# Fitting a minibinder to YlqD, mutation by mutation

The surface of the YlqD protein covered by this minibinder runs along a helix and onto a neighboring loop and strands. One end is rich in charged side chains. Toward the other, phenylalanines and leucines sit among polar residues.

The target sequence: MKCIRKASVKHVLTSTKRAELTRSFEEEKVQLEREIKQLEFQYHHAQKKTPSQMVPSLKEKFDHEINRRQEKQQSLQFKMDQLNHLTEGSELFFEMTDVLIDVEVGSKWVSAENALTIVVKDGVVHEIRESENRET

The starting binder, 65 residues long: SEERLKAMLRQYERFEQRFIRIVRQMIENRRREGRSDPEDLRDAIREIEERLYFLEARAEQIMRQ

A model of the two together, with the target as the first chain:
């Protein structure tokens, strides 16, 4: 009998994967810096067209958008720092997916909360592991 | 040592709960300002999840040591 089970997909941190992640993080860093500068310029321009009694409300809206990007910058820096401390061979969570498994008389019953782990290395399934520890 | 690893996992769980609380607070603040955008909510959750994924990898690395 076929049953659906959750699987946690993790990727091995190879030199290729590290280079890929590093490039992606650097691109995001540049984009966030650009977006903040654009918001600052837009605020400066809009401020000149806004009655003085309405400027605090205008500033609050632009500050909110800038703060959101600054929070993303902090999160990005955290991820870059953690990546720098990870050794090759580390396993990084990528996604949850569904898999079909065979369940028969005599099979060990595994609750839906205990997902399989699928380890992918450079695009190839490297290992499939029964999860004895929950990820939550 | 096994006791050190258990202590690190408990710190990881507390750190995760702190992040979730911060994200919920950020979402609530945006709602009070009249901004409720499902895309913003998804982005905030994704940011928290990605940081937790890296912390999990670091915890596993420490357990191997």
């Amino acid at each position: 009998m076929k049953c659906i089970r959750k699987a946690s997909v993790k990727h091995v941190l190879t030199s290729t994967k590290r280079a890929e992640l590093t490039r992606s993080f650097e691109e995001e860093k540049v984009q966030l810096e650009r977006e903040i500068k654009q918001l600052e310029f837009q605020y400066h321009h809009a401020q000149k067209k806004t009655p003085s009694q309405m400027v605090p409300s205008l500033k609050e809206k632009f500050d909110h958008e800038i703060n959101r990007r600054q929070e993303k910058q902090q999160s990005l820096q955290f991820k870059m720092d953690q990546l720098n401390h990870l050794t090759e061979g580390s396993e990084l969570f990528f996604e949850m997916t569904d898999v079909l498994i065979d369940v028969e008389v005599g099979s060990k019953w595994v609750s839906a909360e205990n997902a399989l782990t699928i380890v992918v290395k450079d695009g190839v399934v490297h290992e499939i592991r029964e999860s004895e520890n929950r990820e939550t | 040592s096994e006791e050190r690893l258990k202590a690190m996992l408990r710190q990881y769980e507390r750190f995760e709960q702190r992040f979730i609380r911060i994200v919920r607070q950020m979402i609530e603040n945006r709602r009070r300002e009249g901004r409720s955008d499902p895309e913003d909510l998804r982005d905030a959750i994704r940011e928290i999840e990605e940081r937790l994924y890296f912390l999990e990898a670091r915890a596993e690395q420490i357990m191997r040591q």

Nothing here was tested at the bench: the structures and all effects on binding are computed predictions.

The binder has two helices, and the second made the main starting contacts. Its D40, D43 and E50 formed salt bridges along the target's R68, K72 and K79, while its F54 nestled among target residues including F25, L83, L86 and L92. Each variant was made from the best design so far, called the reference, and compared with it.

## Q61M

Replacing binder Q61 with methionine left the ranking about the same. The glutamine, late in helix 2, had hydrogen-bonded to the target backbone at H85 and T87, and to the side chains of T87 and S90. Methionine gave up those bonds and lay against target H85, L86 and T87, so nonpolar contact may have made up the difference. Q61 was kept.

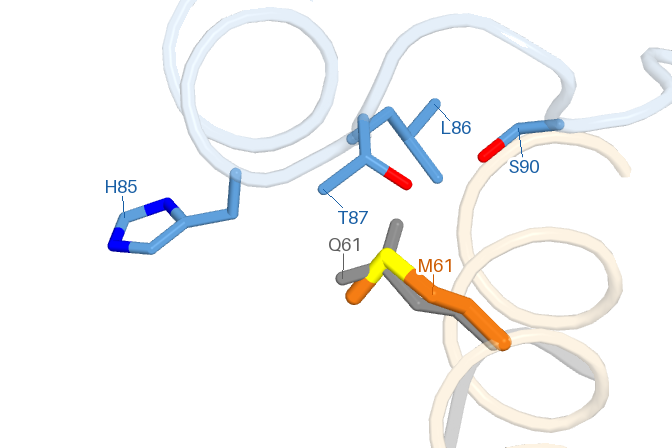
Q61M beside target H85, L86, T87 and S90, with the old side chain in gray, the new one in orange and target residues in blue. Here and below, any dashes link polar atoms that lie close in one sampled model; a bond that most other predictions lack is treated as absent in the text.

## F15S and Y53P

Together, F15S in helix 1 and Y53P in helix 2 outperformed the reference in silico. Binder F15 had only grazed target F78, and the serine found no lasting partner. Proline rested on target F93, as the tyrosine had. The binder also shifted, giving its E39 a salt bridge to target R68 and taking its F54 away from target L86.

Proline can bend a helix, which might have adjusted the fit, but neither mutation was tried alone to establish its share. Both were carried forward.

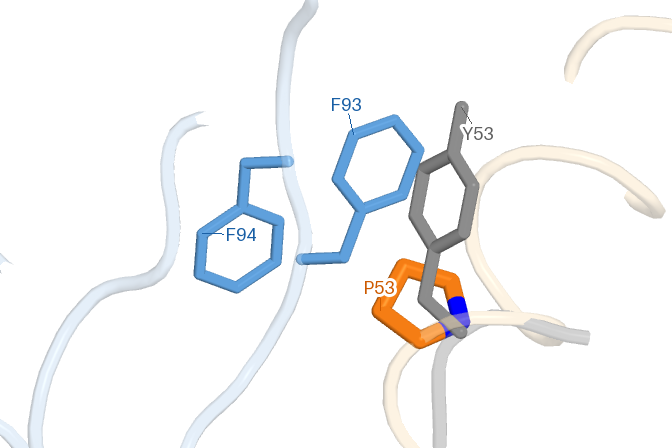
Y53P with target F93 and F94.

## E39Y and D43L

The variant combining E39Y and D43L ranked lower. Both acids, early in helix 2, had formed salt bridges with target R68, and binder D43 also paired with target K72. With tyrosine and leucine in their places, the binder could not be placed reliably. Removing negative charge opposite this basic patch is a plausible cause, though the two effects cannot be separated. The acids stayed.

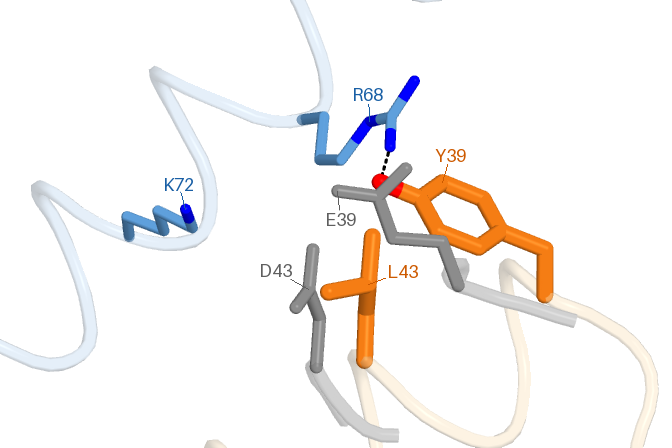
E39Y and D43L with target R68 and K72.

## R58F

R58F, in helix 2, was predicted to boost binding greatly. The arginine had lain against target Q82, H85 and L86 without forming a salt bridge. Phenylalanine kept the contacts with H85 and L86, where a rigid, uncharged ring probably fits better than a flexible, charged chain.

The binder settled into a new position that engaged helix 1: its Q11 hydrogen-bonded to target H85, and its S15, introduced earlier, to target Q82. These gains apparently outweighed the loss of salt bridges from binder E39 and D43 to target R68, and of contact between binder Q61 and target L86. This variant became the reference.

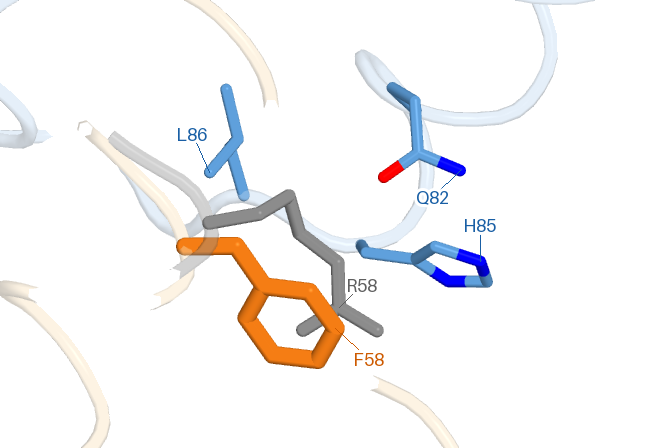
R58F beside target Q82, H85 and L86.

## E56F

With E56F, the design ranked far lower. Binder E56, in helix 2, had no persistent contact with the target, yet the variant had no dependable binding position. The contacts do not explain this, although trading a soluble, helix-friendly glutamate for a large greasy ring could have affected the binder itself. The mutation was dropped.

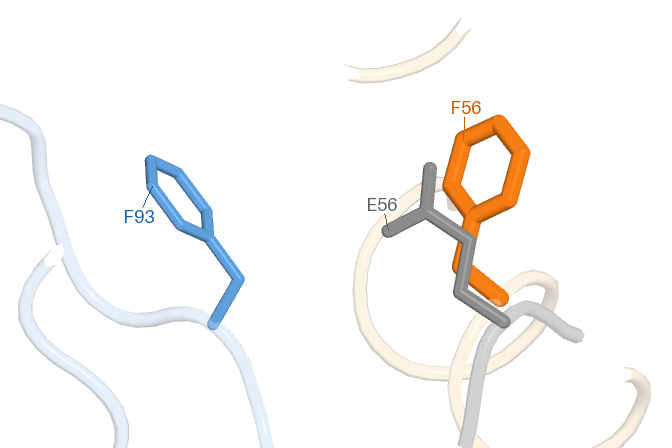
E56F shown with target F93.

## M26R

M26R underperformed by a wide margin in silico. The methionine, in helix 1, had leaned on target E71. Arginine might seem a natural partner for that glutamate, but it made no stable target contact. The binder moved, regaining salt bridges from its E39 and D43 to target R68 while its Q11 and S15 lost their hydrogen bonds to target H85 and Q82. M26 was retained.

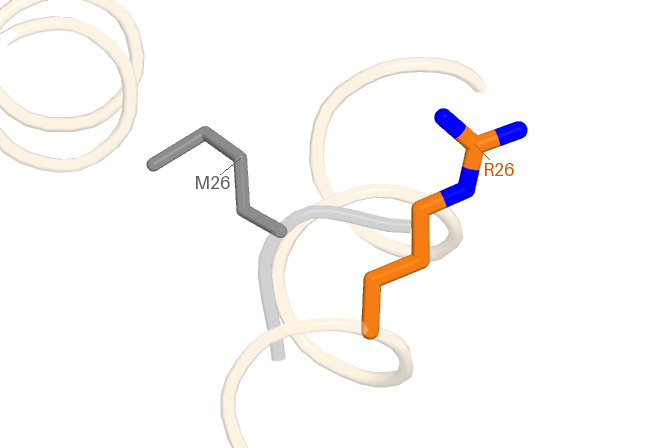
M26R, with the old binder superimposed on the new pose and no target residue near enough to draw.

## M26Q

Glutamine at the same position, M26Q, also ranked far lower. It too lost touch with target E71, and the hydrogen bonds from binder Q11 and S15 again disappeared as the salt bridges to target R68 returned.

Since a charged and a neutral polar replacement behaved alike, charge alone is an unlikely explanation. Methionine's nonpolar chain may help seat helix 1 so that residues several turns away can reach their partners. The reference was unchanged.

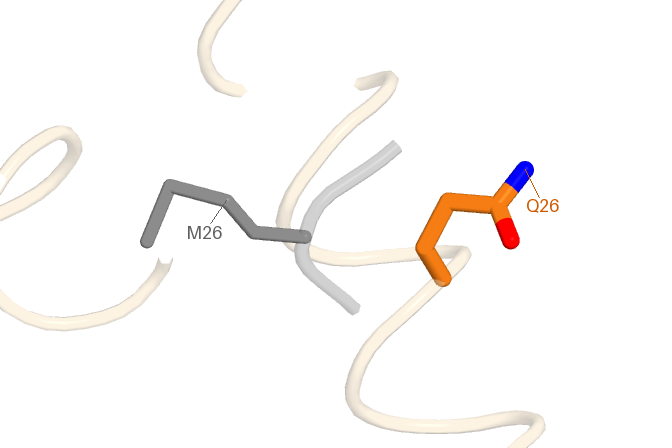
M26Q, with the old binder overlaid on the new pose and no target residue within drawing range.

## R51M

The helix 2 mutation R51M far outperformed the reference in silico. Arginine had hydrogen-bonded to target S75 and the backbone of target E71, while pressing against S75 and F78. Methionine kept that packing without the hydrogen bonds, and binder E47 gained close contact with target S75.

The useful part of the arginine was probably its hydrocarbon stem. Methionine offers the target's F78 ring a similar surface without the cost of pulling a charge out of water. R51M joined the reference.

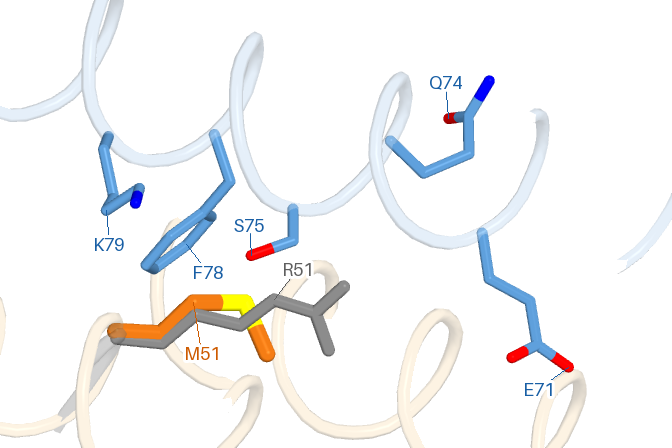
R51M among target E71, Q74, S75, F78 and K79.

## E47Q

E47Q made little difference to the ranking. Like the glutamate before it, this helix 2 glutamine touched and hydrogen-bonded to target S75. It added a hydrogen bond to target E71 and contact with target K72, which also gained a salt bridge from binder D43. Polar contacts compete with water, which may be why the additions brought no net benefit. E47 stayed.

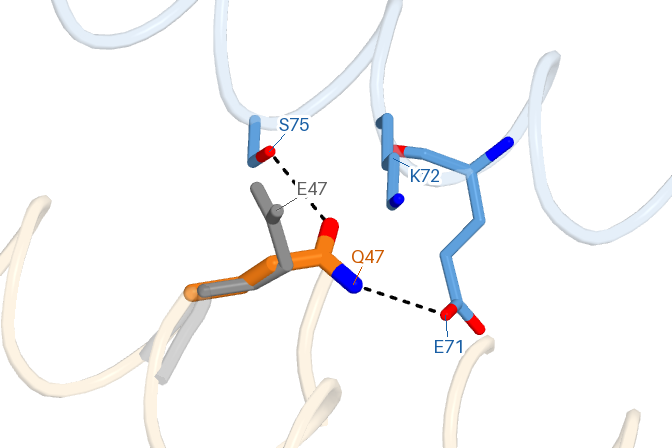
E47Q beside target E71, K72 and S75.

## R18V and E33D

Pairing R18V with E33D, both in helix 1, gave a variant that ranked about level with the reference. Valine preserved the arginine's contact with target F78 but lost its salt bridge to target D81. Binder E33 had hydrogen-bonded to target H64 and N67 and paired with target R68, whereas the shorter aspartate merely brushed H64. Those polar links therefore looked dispensable, unless the mutations offset each other. Neither was adopted.

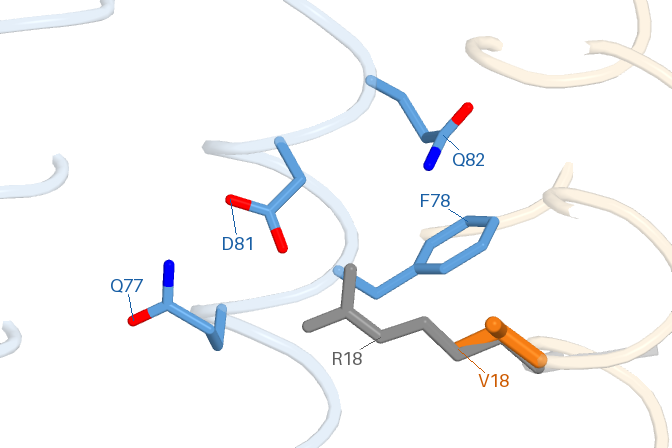
R18V with target Q77, F78, D81 and Q82.

## R18K and E47D

Predicted binding was essentially unchanged by R18K plus E47D. Lysine, like valine, stayed against target F78 without bridging to target D81. Aspartate exchanged the glutamate's contacts with target S75 for a salt bridge to target K72, which binder D43 also engaged. Both positions seemed tolerant, with every residue tried at binder position 18 still reaching the F78 ring. The reference kept R18 and E47.

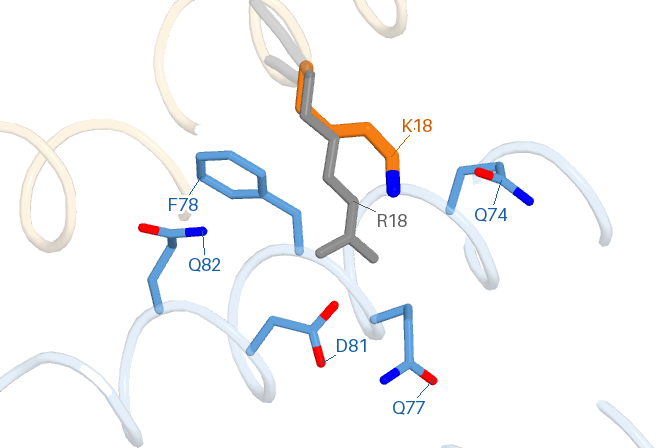
R18K with target Q74, Q77, F78, D81 and Q82.

## F54L

F54L performed on a par with the reference in silico. From the middle of helix 2, phenylalanine had reached target F25, K79, Q82, L83 and L92. The smaller leucine lost F25 and L83 but held the rest. Elsewhere, binder L55 left target F78, and binder N29 gained a hydrogen bond to target N67. A smaller hydrophobic residue apparently sufficed here, but with no advantage to show, it was not carried forward.

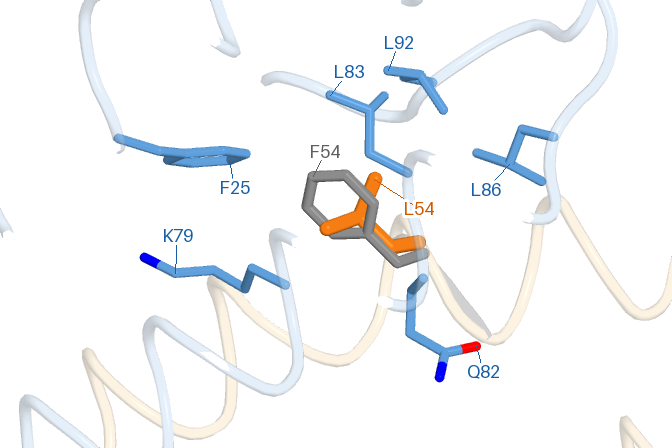
F54L among target F25, K79, Q82, L83, L86 and L92.

## D40P and E60D

The combination of D40P and E60D was predicted to diminish binding sharply. At opposite ends of helix 2, D40 had formed a salt bridge with target R68, and E60 with target K10. The variant yielded no trustworthy arrangement on the target. Proline removes a charge and constrains the backbone, while aspartate shortens an acid's reach. Either or both could be responsible, and both were discarded.

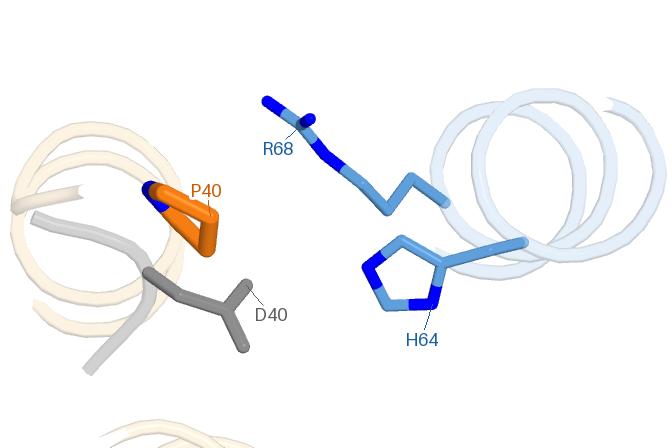
D40P with target H64 and R68.

## E60K

Reversing a charge with E60K left the design ranked much as before. The glutamate had paired with target K10 but also sat near the negative target E91. Lysine lost the salt bridge and swapped one like-charge neighbor for another, now K10. This tolerance suggests that D40P was the more damaging half of the previous pair, although E60D was never tried alone. E60 remained.

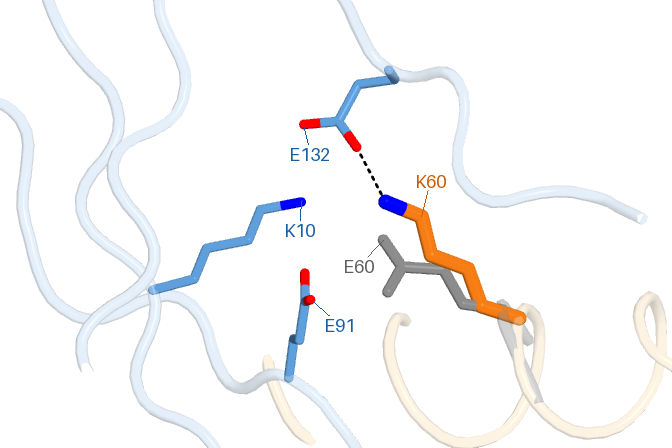
E60K with target K10, E91 and E132.

## S36P

S36P, in the loop joining the binder's helices, ranked far lower. Serine had made no sustained contact with the target, and with proline the binder's placement became uncertain, so the contacts offer no explanation. Proline's restricted backbone may not suit the turn that aligns the two helices. Serine was kept.

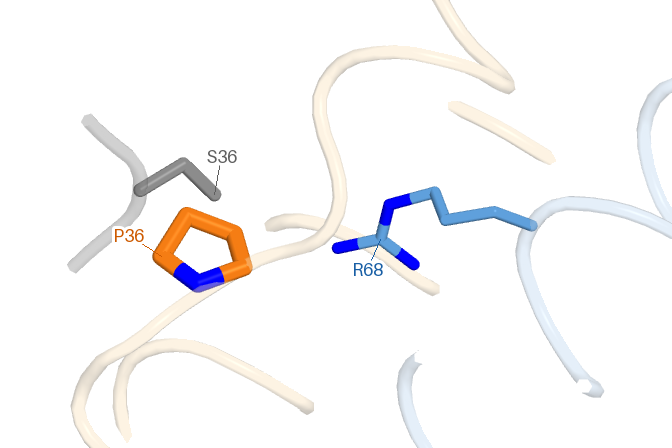
S36P with target R68, the variant superimposed on the earlier design's pose.

## A57F

A57F heavily underperformed the reference in silico. The small helix 2 alanine had tucked against target L86, and phenylalanine extended that contact to target S90 and L92. Its neighbors lost ground, however: binder F54 parted from target L83 and L92, and binder F58 from target L86. The extra ring probably crowded a region that was already well filled, so a mutation's own new contacts can mislead. A57 stayed.

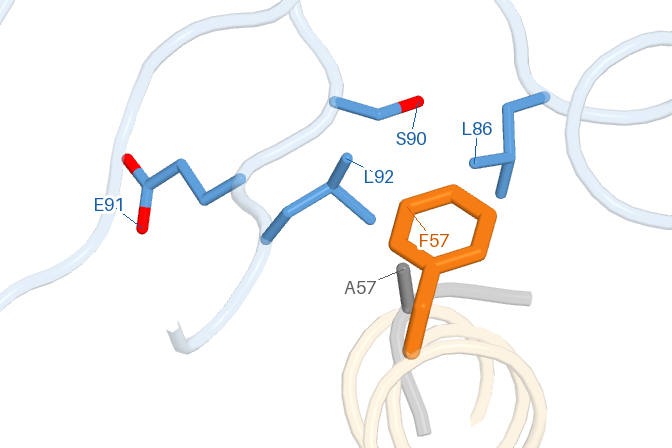
A57F beside target L86, S90, E91 and L92.

## L52K

The ranking held steady with L52K. Neither leucine nor lysine at this helix 2 position engaged the target in a lasting way, which fits the indifference to such a large change in chemistry. The reference kept its leucine.

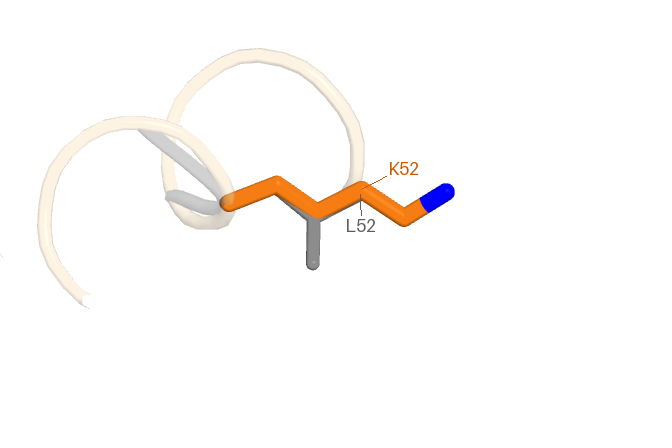
L52K, with no target residue close enough to be shown.

## M51Y and F58I

Introducing M51Y and F58I together sent the design far lower in the ranking. Tyrosine retained methionine's contacts with target S75 and F78 and added a hydrogen bond to the S75 backbone. Isoleucine touched target Q82 and L86 but lacked phenylalanine's contact with target H85, and binder F54 slipped off target L83.

A bulky ring at binder position 51 may fit poorly, or a branched side chain at 58 may be a poor substitute for a flat one. The pair does not distinguish these possibilities, and neither mutation was kept.

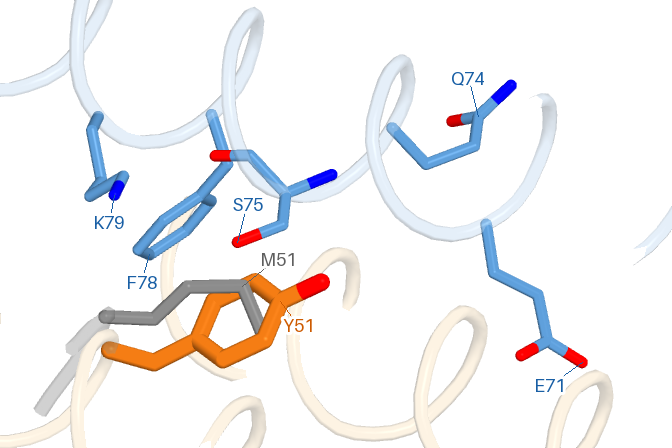
M51Y among target E71, Q74, S75, F78 and K79.

## R64H

R64H had no appreciable effect on predicted binding. Near the end of helix 2, arginine had made only glancing contact with target E91, and histidine made none that persisted. There was seemingly little to lose at this edge of the interface, and the reference stood.

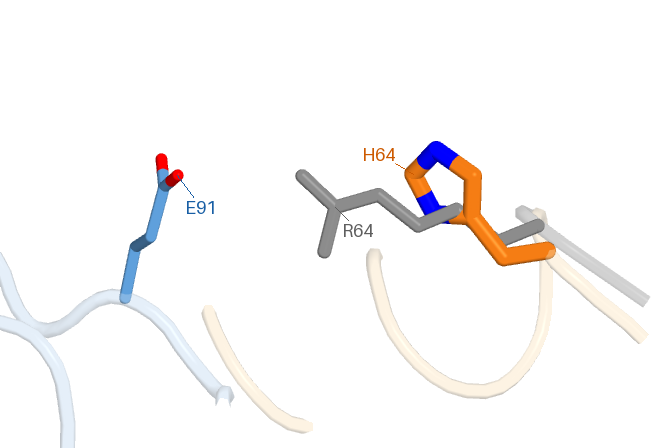
R64H with target E91.

## The resulting design

The best design overall carried F15S, R51M, Y53P and R58F. It ranked far higher than the starting binder, and its interface was predicted with confidence.

Its sequence: SEERLKAMLRQYERSEQRFIRIVRQMIENRRREGRSDPEDLRDAIREIEEMLPFLEAFAEQIMRQ

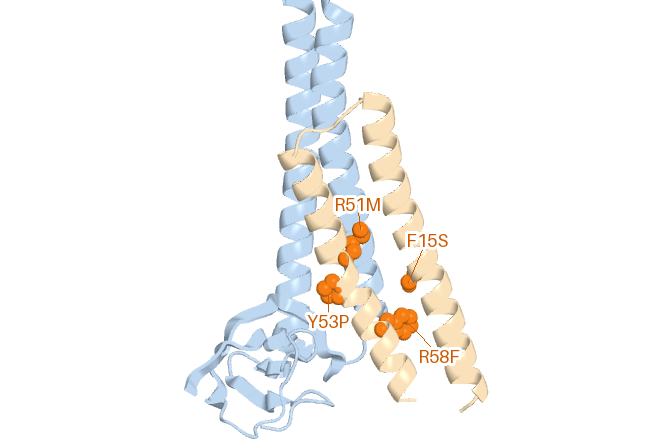
The whole final complex, with the target in pale blue, the binder in pale orange and side chains that differ from the start as orange spheres.

## What YlqD wants from a binder

The predictions favor a nonpolar face on helix 2, matched to the target surface from F78 to L92. The largest gains came from replacing arginines there: methionine at binder position 51 against target S75 and F78, and phenylalanine at 58 against target H85 and L86. Between them, the binder did well with phenylalanine or leucine at 54 and a small alanine at 57. Binder P53, on target F93, was favored jointly with binder S15.

On helix 1, the predictions favor methionine at 26, beside target E71, along with a placement that lets binder Q11 and S15 hydrogen-bond to target H85 and Q82. Binder R18, F19 and I22 help surround target F78. Acids at binder positions 40 and 50 complement target R68 and K79, while positions 18, 33, 47, 52, 60, 61 and 64 tolerated the substitutions tried.

The changes to avoid, according to the predictions, are polar replacements at binder position 26, a bulky ring at 56 or 57, and proline at loop position 36. The pairs E39Y with D43L, D40P with E60D, and M51Y with F58I were also disfavored. Overall, the modelled interface gained more from well-fitted hydrophobic side chains than from extra hydrogen bonds or salt bridges.